# Reading a minibinder interface on a DUF5659 protein

The target is a DUF5659 domain-containing protein from Candidatus Woesebacteria, and the binder is a 79-residue miniprotein. All structures and effects on binding here come from computation, not from experiment.

Target sequence: MEKQTELFKTSDIKSSAYLLTEGISIVKIIKSDPQKVHFCFPNTPEVKNLLQRYWTNRASANPRLLFDNFDYLKGLIHRDYEI

Starting design: MITSEELYERLKAKLGSSSLYGSADLHFDTADAIKDLDEEQARIGAELLSDILNEANPDYGYLVKYVDGRLTFERWRRQ

The predicted pose of the binder on its target:
Amino acid sequence: MEKQTELFKTSDIKSSAYLLTEGISIVKIIKSDPQKVHFCFPNTPEVKNLLQRYWTNRASANPRLLFDNFDYLKGLIHRDYEI
Amino acid sequence: MITSEELYERLKAKLGSSSLYGSADLHFDTADAIKDLDEEQARIGAELLSDILNEANPDYGYLVKYVDGRLTFERWRRQ
């Protein structure tokens, strides 16, 4: 059974792209609002650590891959969604 | 290969003025600015981005580096 406290939910496309770039997979996508999509990731220590690095300006990532993942997520927002 | 001066102007224009002010998203914006450069130009571009950002916001220090295929971004508050 999946509980909301067991997933990290975010609508931020850029930090989600960073998580994807570091190898974290999306668990599911929630679109209860036509203008706002939420991406759900595992709520693990690894994900928490990556987000802390992103938010505290200590992130490191391949720039081409980071932007490719950003474009991918933007595409999901504009389409009927399947993962 | 373009000159460092030409690259500086392209990077400054690509960042724009408003994106320079202190968000966690700035790592993403600097990555976007250099993502299409070859490895040598990316190393030079990261150094130029540091200069651009340090000139734009005197309240913060910035260090942008391109090392081993990864863009590293650091920001700290001055004083």
């Amino acid at each position: 059974m999946e509980k909301q406290t067991e997933l990290f939910k975010t609508s931020d496309i850029k930090s989600s792209a960073y998580l994807l770039t570091e190898g974290i997979s999306i668990v599911k996508i929630i679109k209860s609002d036509p203008q706002k999509v939420h991406f759900c990731f595992p709520n693990t220590p690894e994900v928490k650590n990556l987000l802390q690095r992103y938010w505290t300006n200590r992130a490191s990532a391949n720039p081409r891959l980071l932007f490719d993942n950003f474009d991918y997520l933007k595409g999901l927002i504009h389409r009927d969604y399947e993962i | 290969m373009i000159t460092s001066e030409e690259l500086y102007e392209r990077l400054k224009a690509k960042l724009g003025s408003s994106s320079l002010y202190g968000s966690a998203d700035l790592h993403f914006d600097t990555a976007d600015a250099i993502k299409d450069l070859d490895e040598e130009q990316a190393r030079i571009g990261a150094e130029l981005l540091s200069d651009i950002l340090n000139e734009a916001n005197p309240d913060y220090g910035y260090l942008v580096k391109y090392v081993d295929g990864r863009l590293t971004f650091e920001r700290w508050r001055r004083q």

The binder meets the target with a helix and a strand. On its second helix, F28 lies against target K14, L66, F67 and F70, while A31, I34 and K35 gather around target P63. On its second strand, L71 and F73 form backbone hydrogen bonds with target A61 and A59.

Each round modifies the baseline, the best design so far.

## Round 1: Y8R and T72D

Binder Y8, in the first helix, has no steady target contact, while T72, on the second strand, hydrogen-bonds to target S60. Here Y8R and T72D are examined together, and predicted binding is diminished.

The variant has no reliable pose. Losing an aromatic may disturb the fold, or aspartate may suit the strand poorly; the pair cannot separate these explanations.

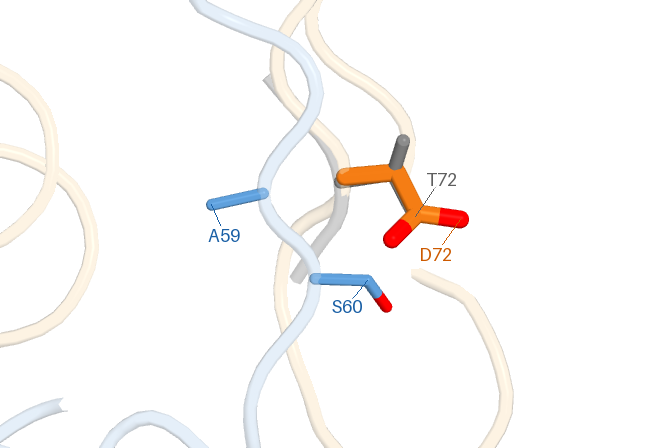
T72D overlaid on the baseline pose near target A59 and S60, with the old side chain gray, the new one orange and target residues blue. Each close-up shows one of several predicted models, with close polar atoms joined by dashes; some don't hold up in repeat predictions, and the text doesn't count them.

## Round 2: F28H and L71M

Binder F28 occupies the largely hydrophobic patch around target F67, and L71 pairs with target A61 and touches P63. The F28H, L71M variant is predicted to bind more weakly than the baseline.

Its placement is uncertain. Histidine is smaller and more polar than phenylalanine, and methionine more flexible than leucine, so either could loosen the packing.

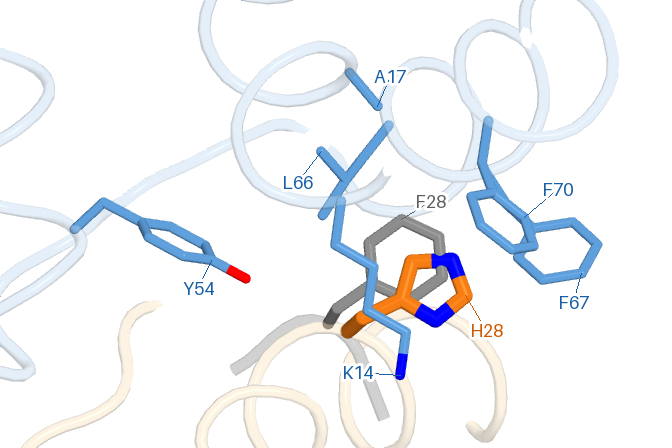
F28H overlaid on the baseline pose among target K14, A17, Y54, L66, F67 and F70.

## Round 3: E5K

Binder E5, in the first helix, makes no steady contact with the target. E5K likely makes the binder neither tighter nor looser.

The lysine finds no partner either, which probably explains why the charge reversal is tolerated. The starting design remains the baseline.

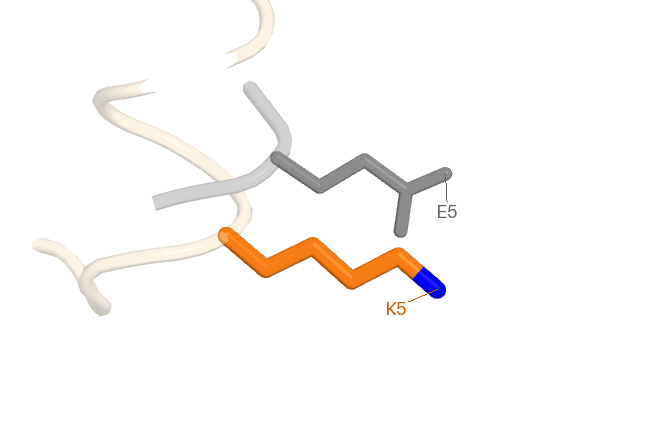
E5K, with no target residue close enough to draw.

## Round 4: F28W and D32N

Binder F28 and D32, a helical turn apart, both touch target F67. Where F28W and D32N are made, predicted affinity climbs, and both are carried forward.

W28 keeps the phenylalanine's partners, reaches target A17 and hydrogen-bonds to target Y54, while N32 stays against F67. Binder D25 loses its own bond to Y54, and A24 and H27 lose contact with target W55 and S60, respectively. The larger ring may fill the patch better, and a neutral amide may suit F67 better than a charge, but neither change is tested alone.

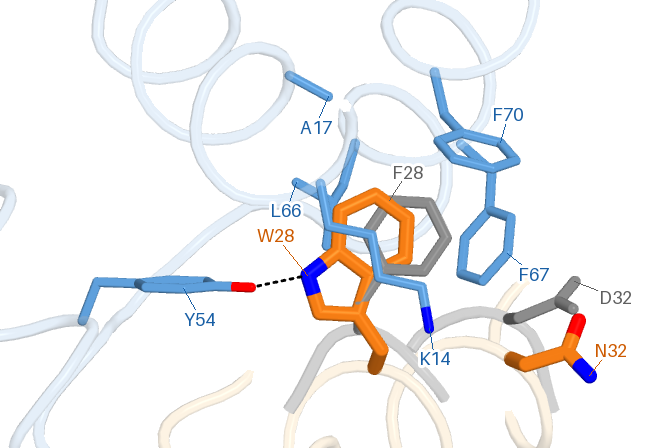
F28W and D32N with target K14, A17, Y54, L66, F67 and F70.

## Round 5: H27F

Binder H27, on the second helix, only grazes target A59, A61 and L66. Here H27F is examined, and modelled binding is greatly diminished.

No dependable pose emerges. Although the neighbors are hydrophobic, the space may be too tight for phenylalanine, or histidine's polarity may matter.

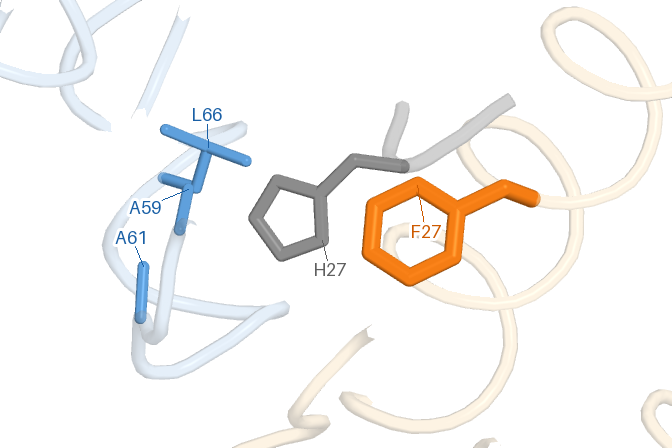
H27F overlaid on the baseline pose beside target A59, A61 and L66.

## Round 6: L63S and G69S

Binder L63, on the first strand, has no steady target contact, and G69, in the following loop, bonds through its backbone to target N62. The L63S, G69S variant is predicted to bind more strongly and becomes the baseline.

S63 remains out of contact and S69 keeps the backbone bond. Elsewhere, binder H27 meets target Y54, and the F73 backbone bond to target A59 appears again. The serines' own contacts do not explain the gain, which may be indirect.

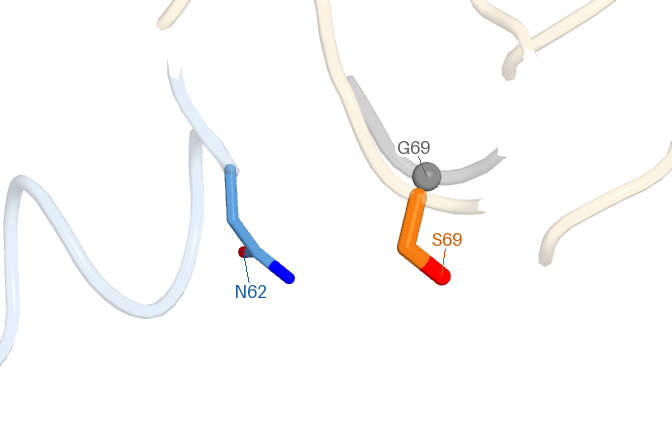
G69S next to target N62.

## Round 7: D25Q and R70M

Binder D25 forms a salt bridge with target K14. Binder R70 forms one with target E22 and hydrogen-bonds to S60, including its backbone. Together, D25Q and R70M likely make a far looser binder.

The complex cannot be placed with confidence. Neither replacement is charged, and methionine cannot donate arginine's side-chain hydrogen bonds, so lost polar pairing at either site is a plausible cause.

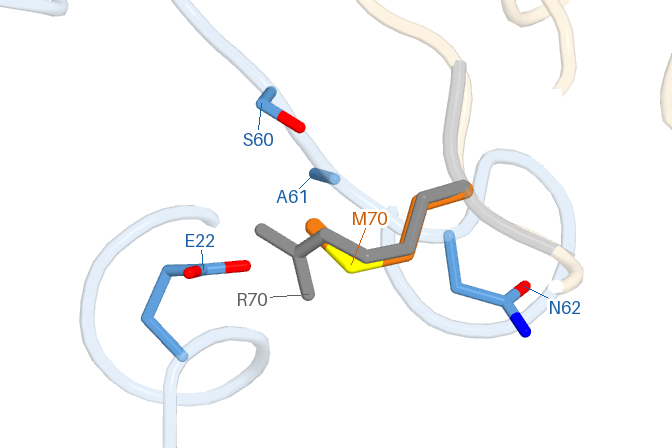
R70M overlaid on the baseline pose near target E22, S60, A61 and N62.

## Round 8: S23V

Binder S23, early in the second helix, has no steady target contact. Where S23V is made, predicted affinity climbs sharply, and valine joins the baseline.

V23 nestles against target T56, N57, R58 and A59. Binder A24 now touches target Y54, H27 trades Y54 for A61, and R75 gains a backbone bond with target N57. A compact nonpolar side chain probably fills a gap that serine leaves open, helping the neighboring strands pair further along.

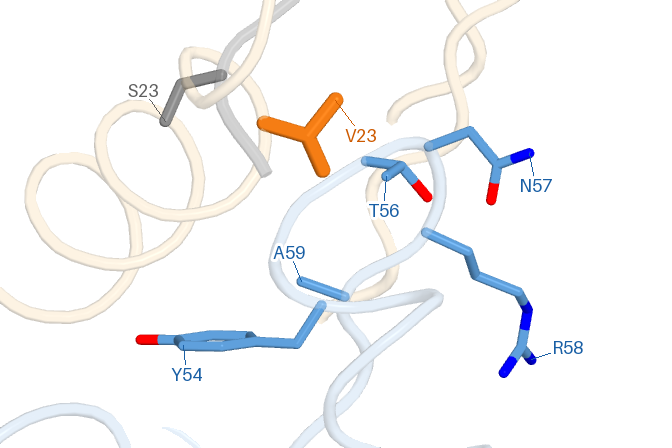
S23V, with the old binder overlaid on the new pose, beside target Y54, T56, N57, R58 and A59.

## Round 9: T72D

Binder T72 both hydrogen-bonds to target S60 and rests against it. Here T72D is examined alone, and computed binding is greatly diminished.

The pose becomes uncertain. Threonine's branched side chain favors strands and its hydroxyl can donate a hydrogen bond, whereas aspartate offers neither advantage. This change could therefore account for round 1, though Y8R remains untested alone.

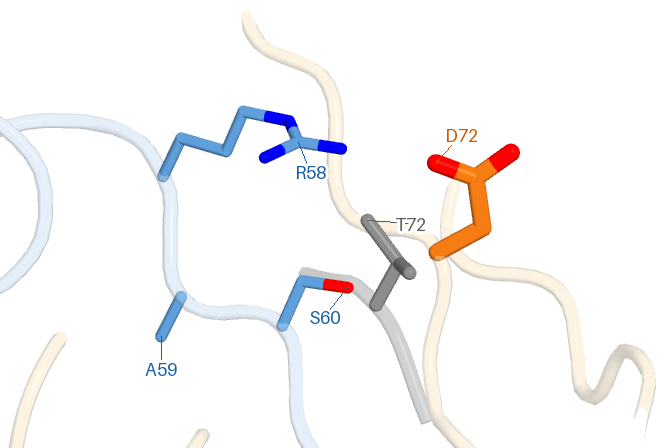
T72D overlaid on the baseline pose beside target R58, A59 and S60.

## Round 10: Y66F and W76L

Binder Y66, on the first strand, contacts target P63, while W76, on the second, has no steady target partner. The Y66F, W76L variant is predicted to bind far more weakly than the baseline.

No reliable arrangement is found. The missing hydroxyl or the missing indole ring might support the binder's own fold, but the contacts do not settle the matter.

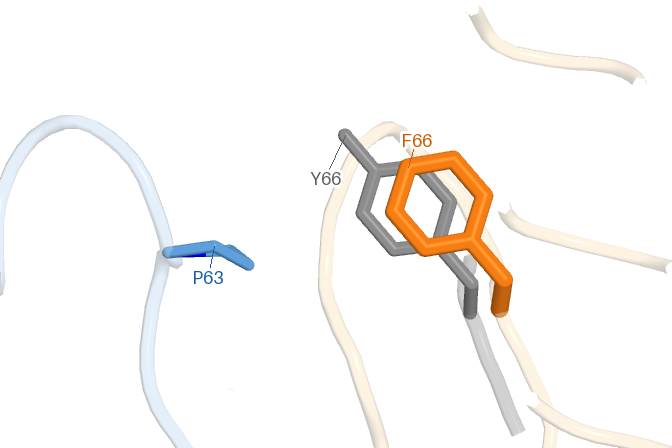
Y66F overlaid on the baseline pose next to target P63.

## Round 11: D29I

Binder D29 forms a salt bridge with target K14 in the starting design but has no steady contact in this baseline. D29I likely makes the binder much looser.

The variant lacks a trustworthy pose, and no lost contact explains it. Negative charge near K14 may still help, or isoleucine may sit poorly at this point in the helix.

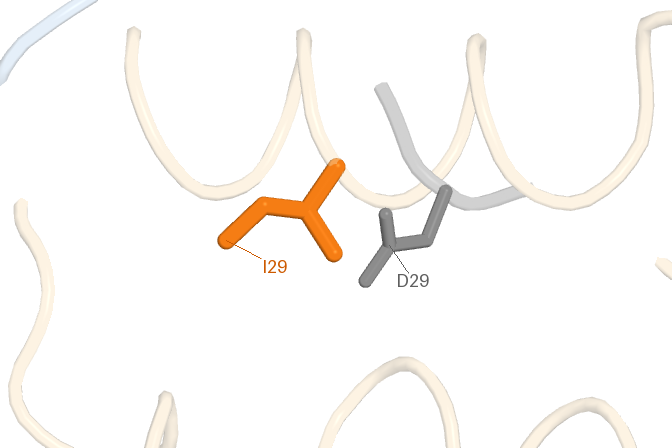
D29I overlaid on the baseline pose, with no target residue close enough to draw.

## Round 12: A31R and S69Y

Binder A31 lies against target P63, and the S69 backbone bonds to target N62. Where A31R and S69Y are made, predicted affinity drops steeply.

The binder's position is unresolved. Both changes add considerable bulk: arginine may not fit against the proline, and tyrosine may distort the loop.

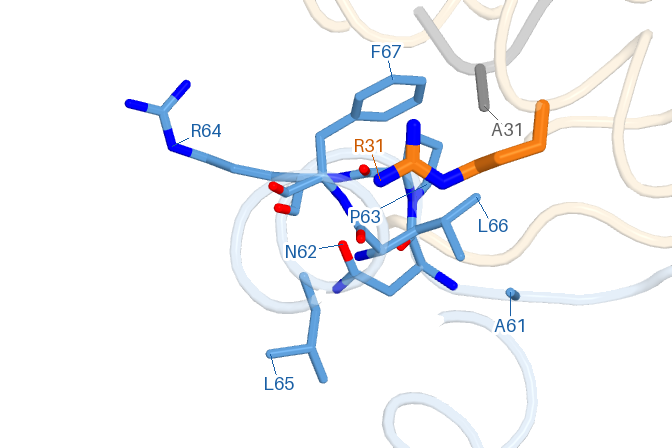
A31R overlaid on the baseline pose near target A61, N62, P63, R64, L65, L66 and F67.

## Round 13: L20V and L71F

Binder L20 is a loop residue without steady target contact, while L71 pairs with target A61 and touches P63. Here L20V and L71F are examined, and modelled binding is greatly diminished.

There is no convincing pose. Together with round 2, this suggests that position 71 prefers leucine's shape, although each replacement comes with a second change that could be responsible.

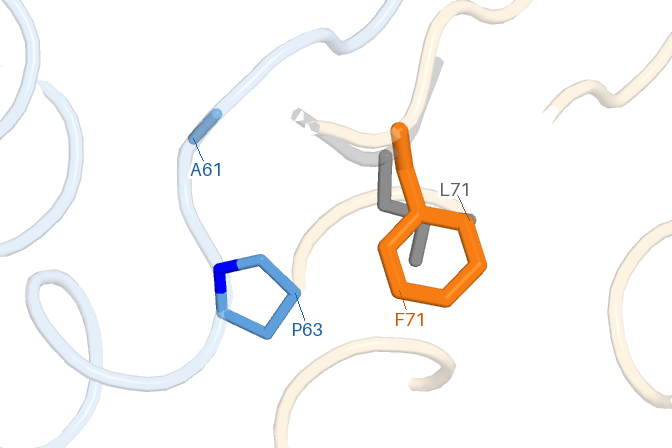
L71F overlaid on the baseline pose beside target A61 and P63.

## Round 14: S19K

Binder S19, in the loop before the second helix, has no steady target contact. The S19K variant is predicted to bind far more weakly than the baseline.

K19 makes no steady contact either, but binder V23 loses target R58 and A59, and H27 loses A61. The loop may help position the helix, allowing a residue outside the interface to disturb it.

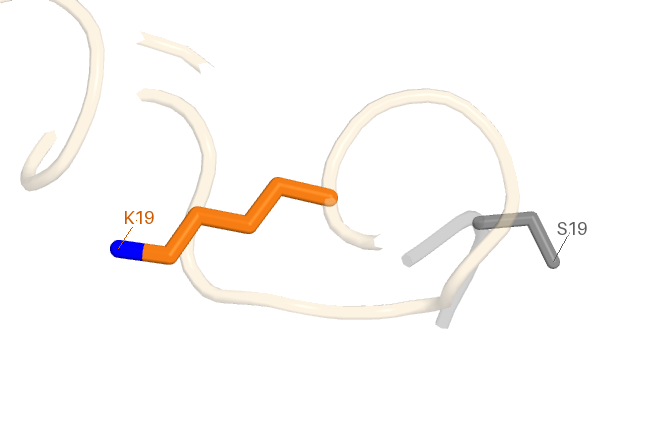
S19K, with the old binder overlaid on the new pose and no target residue close enough to draw.

## Round 15: H27F and T72D

Binder H27 now rests on target A59 and A61, and T72 bonds to S60 between them. H27F with T72D likely makes a far looser binder.

No clear pose results. Each change is unfavorable alone in the predictions, and neither appears to compensate for the other.

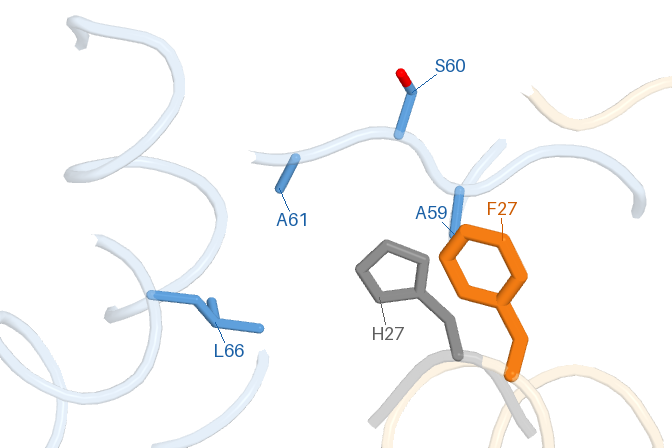
H27F overlaid on the baseline pose near target A59, S60, A61 and L66.

## Round 16: S69G and T72D

Binder S69 bonds through its backbone to target N62, and T72 engages target S60. Where S69G and T72D are made, predicted affinity falls sharply.

The placement is again unreliable. Glycine makes the same backbone bond in the starting design, so T72D is the likelier cause.

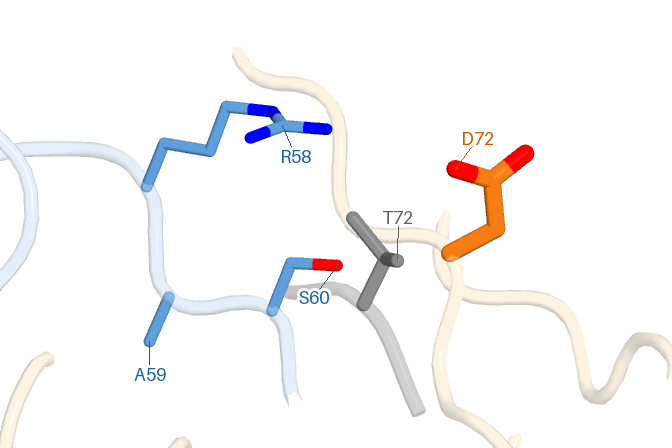
T72D overlaid on the baseline pose with target R58, A59 and S60.

## What this target wants

The best design is the round 8 baseline, carrying S23V, F28W, D32N, L63S and G69S. Its interface is modelled with confidence, and it is predicted to bind far better than the starting design.

Final design: MITSEELYERLKAKLGSSSLYGVADLHWDTANAIKDLDEEQARIGAELLSDILNEANPDYGYSVKYVDSRLTFERWRRQ

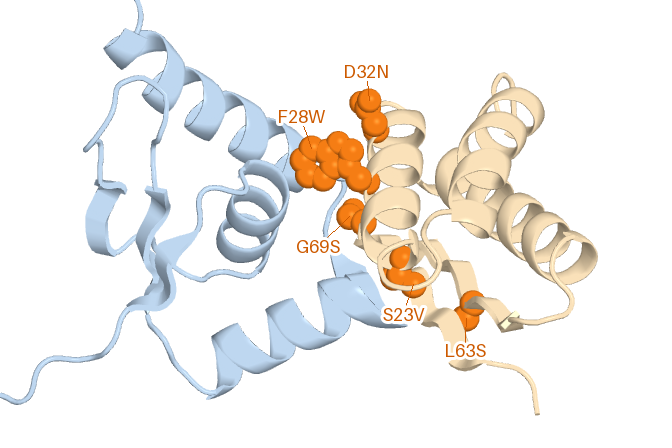
The final complex, with the target pale blue, the binder pale orange and side chains that differ from the start as orange spheres.

On the binder's helix, the predictions favor a compact hydrophobic residue at 23 against target T56 to A59, the clearest single gain. They favor a large aromatic at 28 against target L66, F67 and F70, with tryptophan and neutral N32 supported as a pair. Histidine is preferred to phenylalanine at 27, and small A31 probably suits target P63, which I34, K35, Y66 and L71 also surround.

On the binder's strand, they favor backbone pairing from L71, F73 and R75 to target A61, A59 and N57, with threonine at 72 facing S60. Complementary charges accompany this: binder R70 meets target E22, E74 meets R58, and D36, in a loop, meets R64, though none is tested alone.

The predictions argue against aspartate at 72, isoleucine at 29 and lysine at 19. More tentatively, they discourage bulk at 31 or 69, replacing L71, trimming Y66 and W76 together, and neutralizing D25 and R70 together. As positions 19 and 29 show, a residue without steady target contact is not necessarily free to change.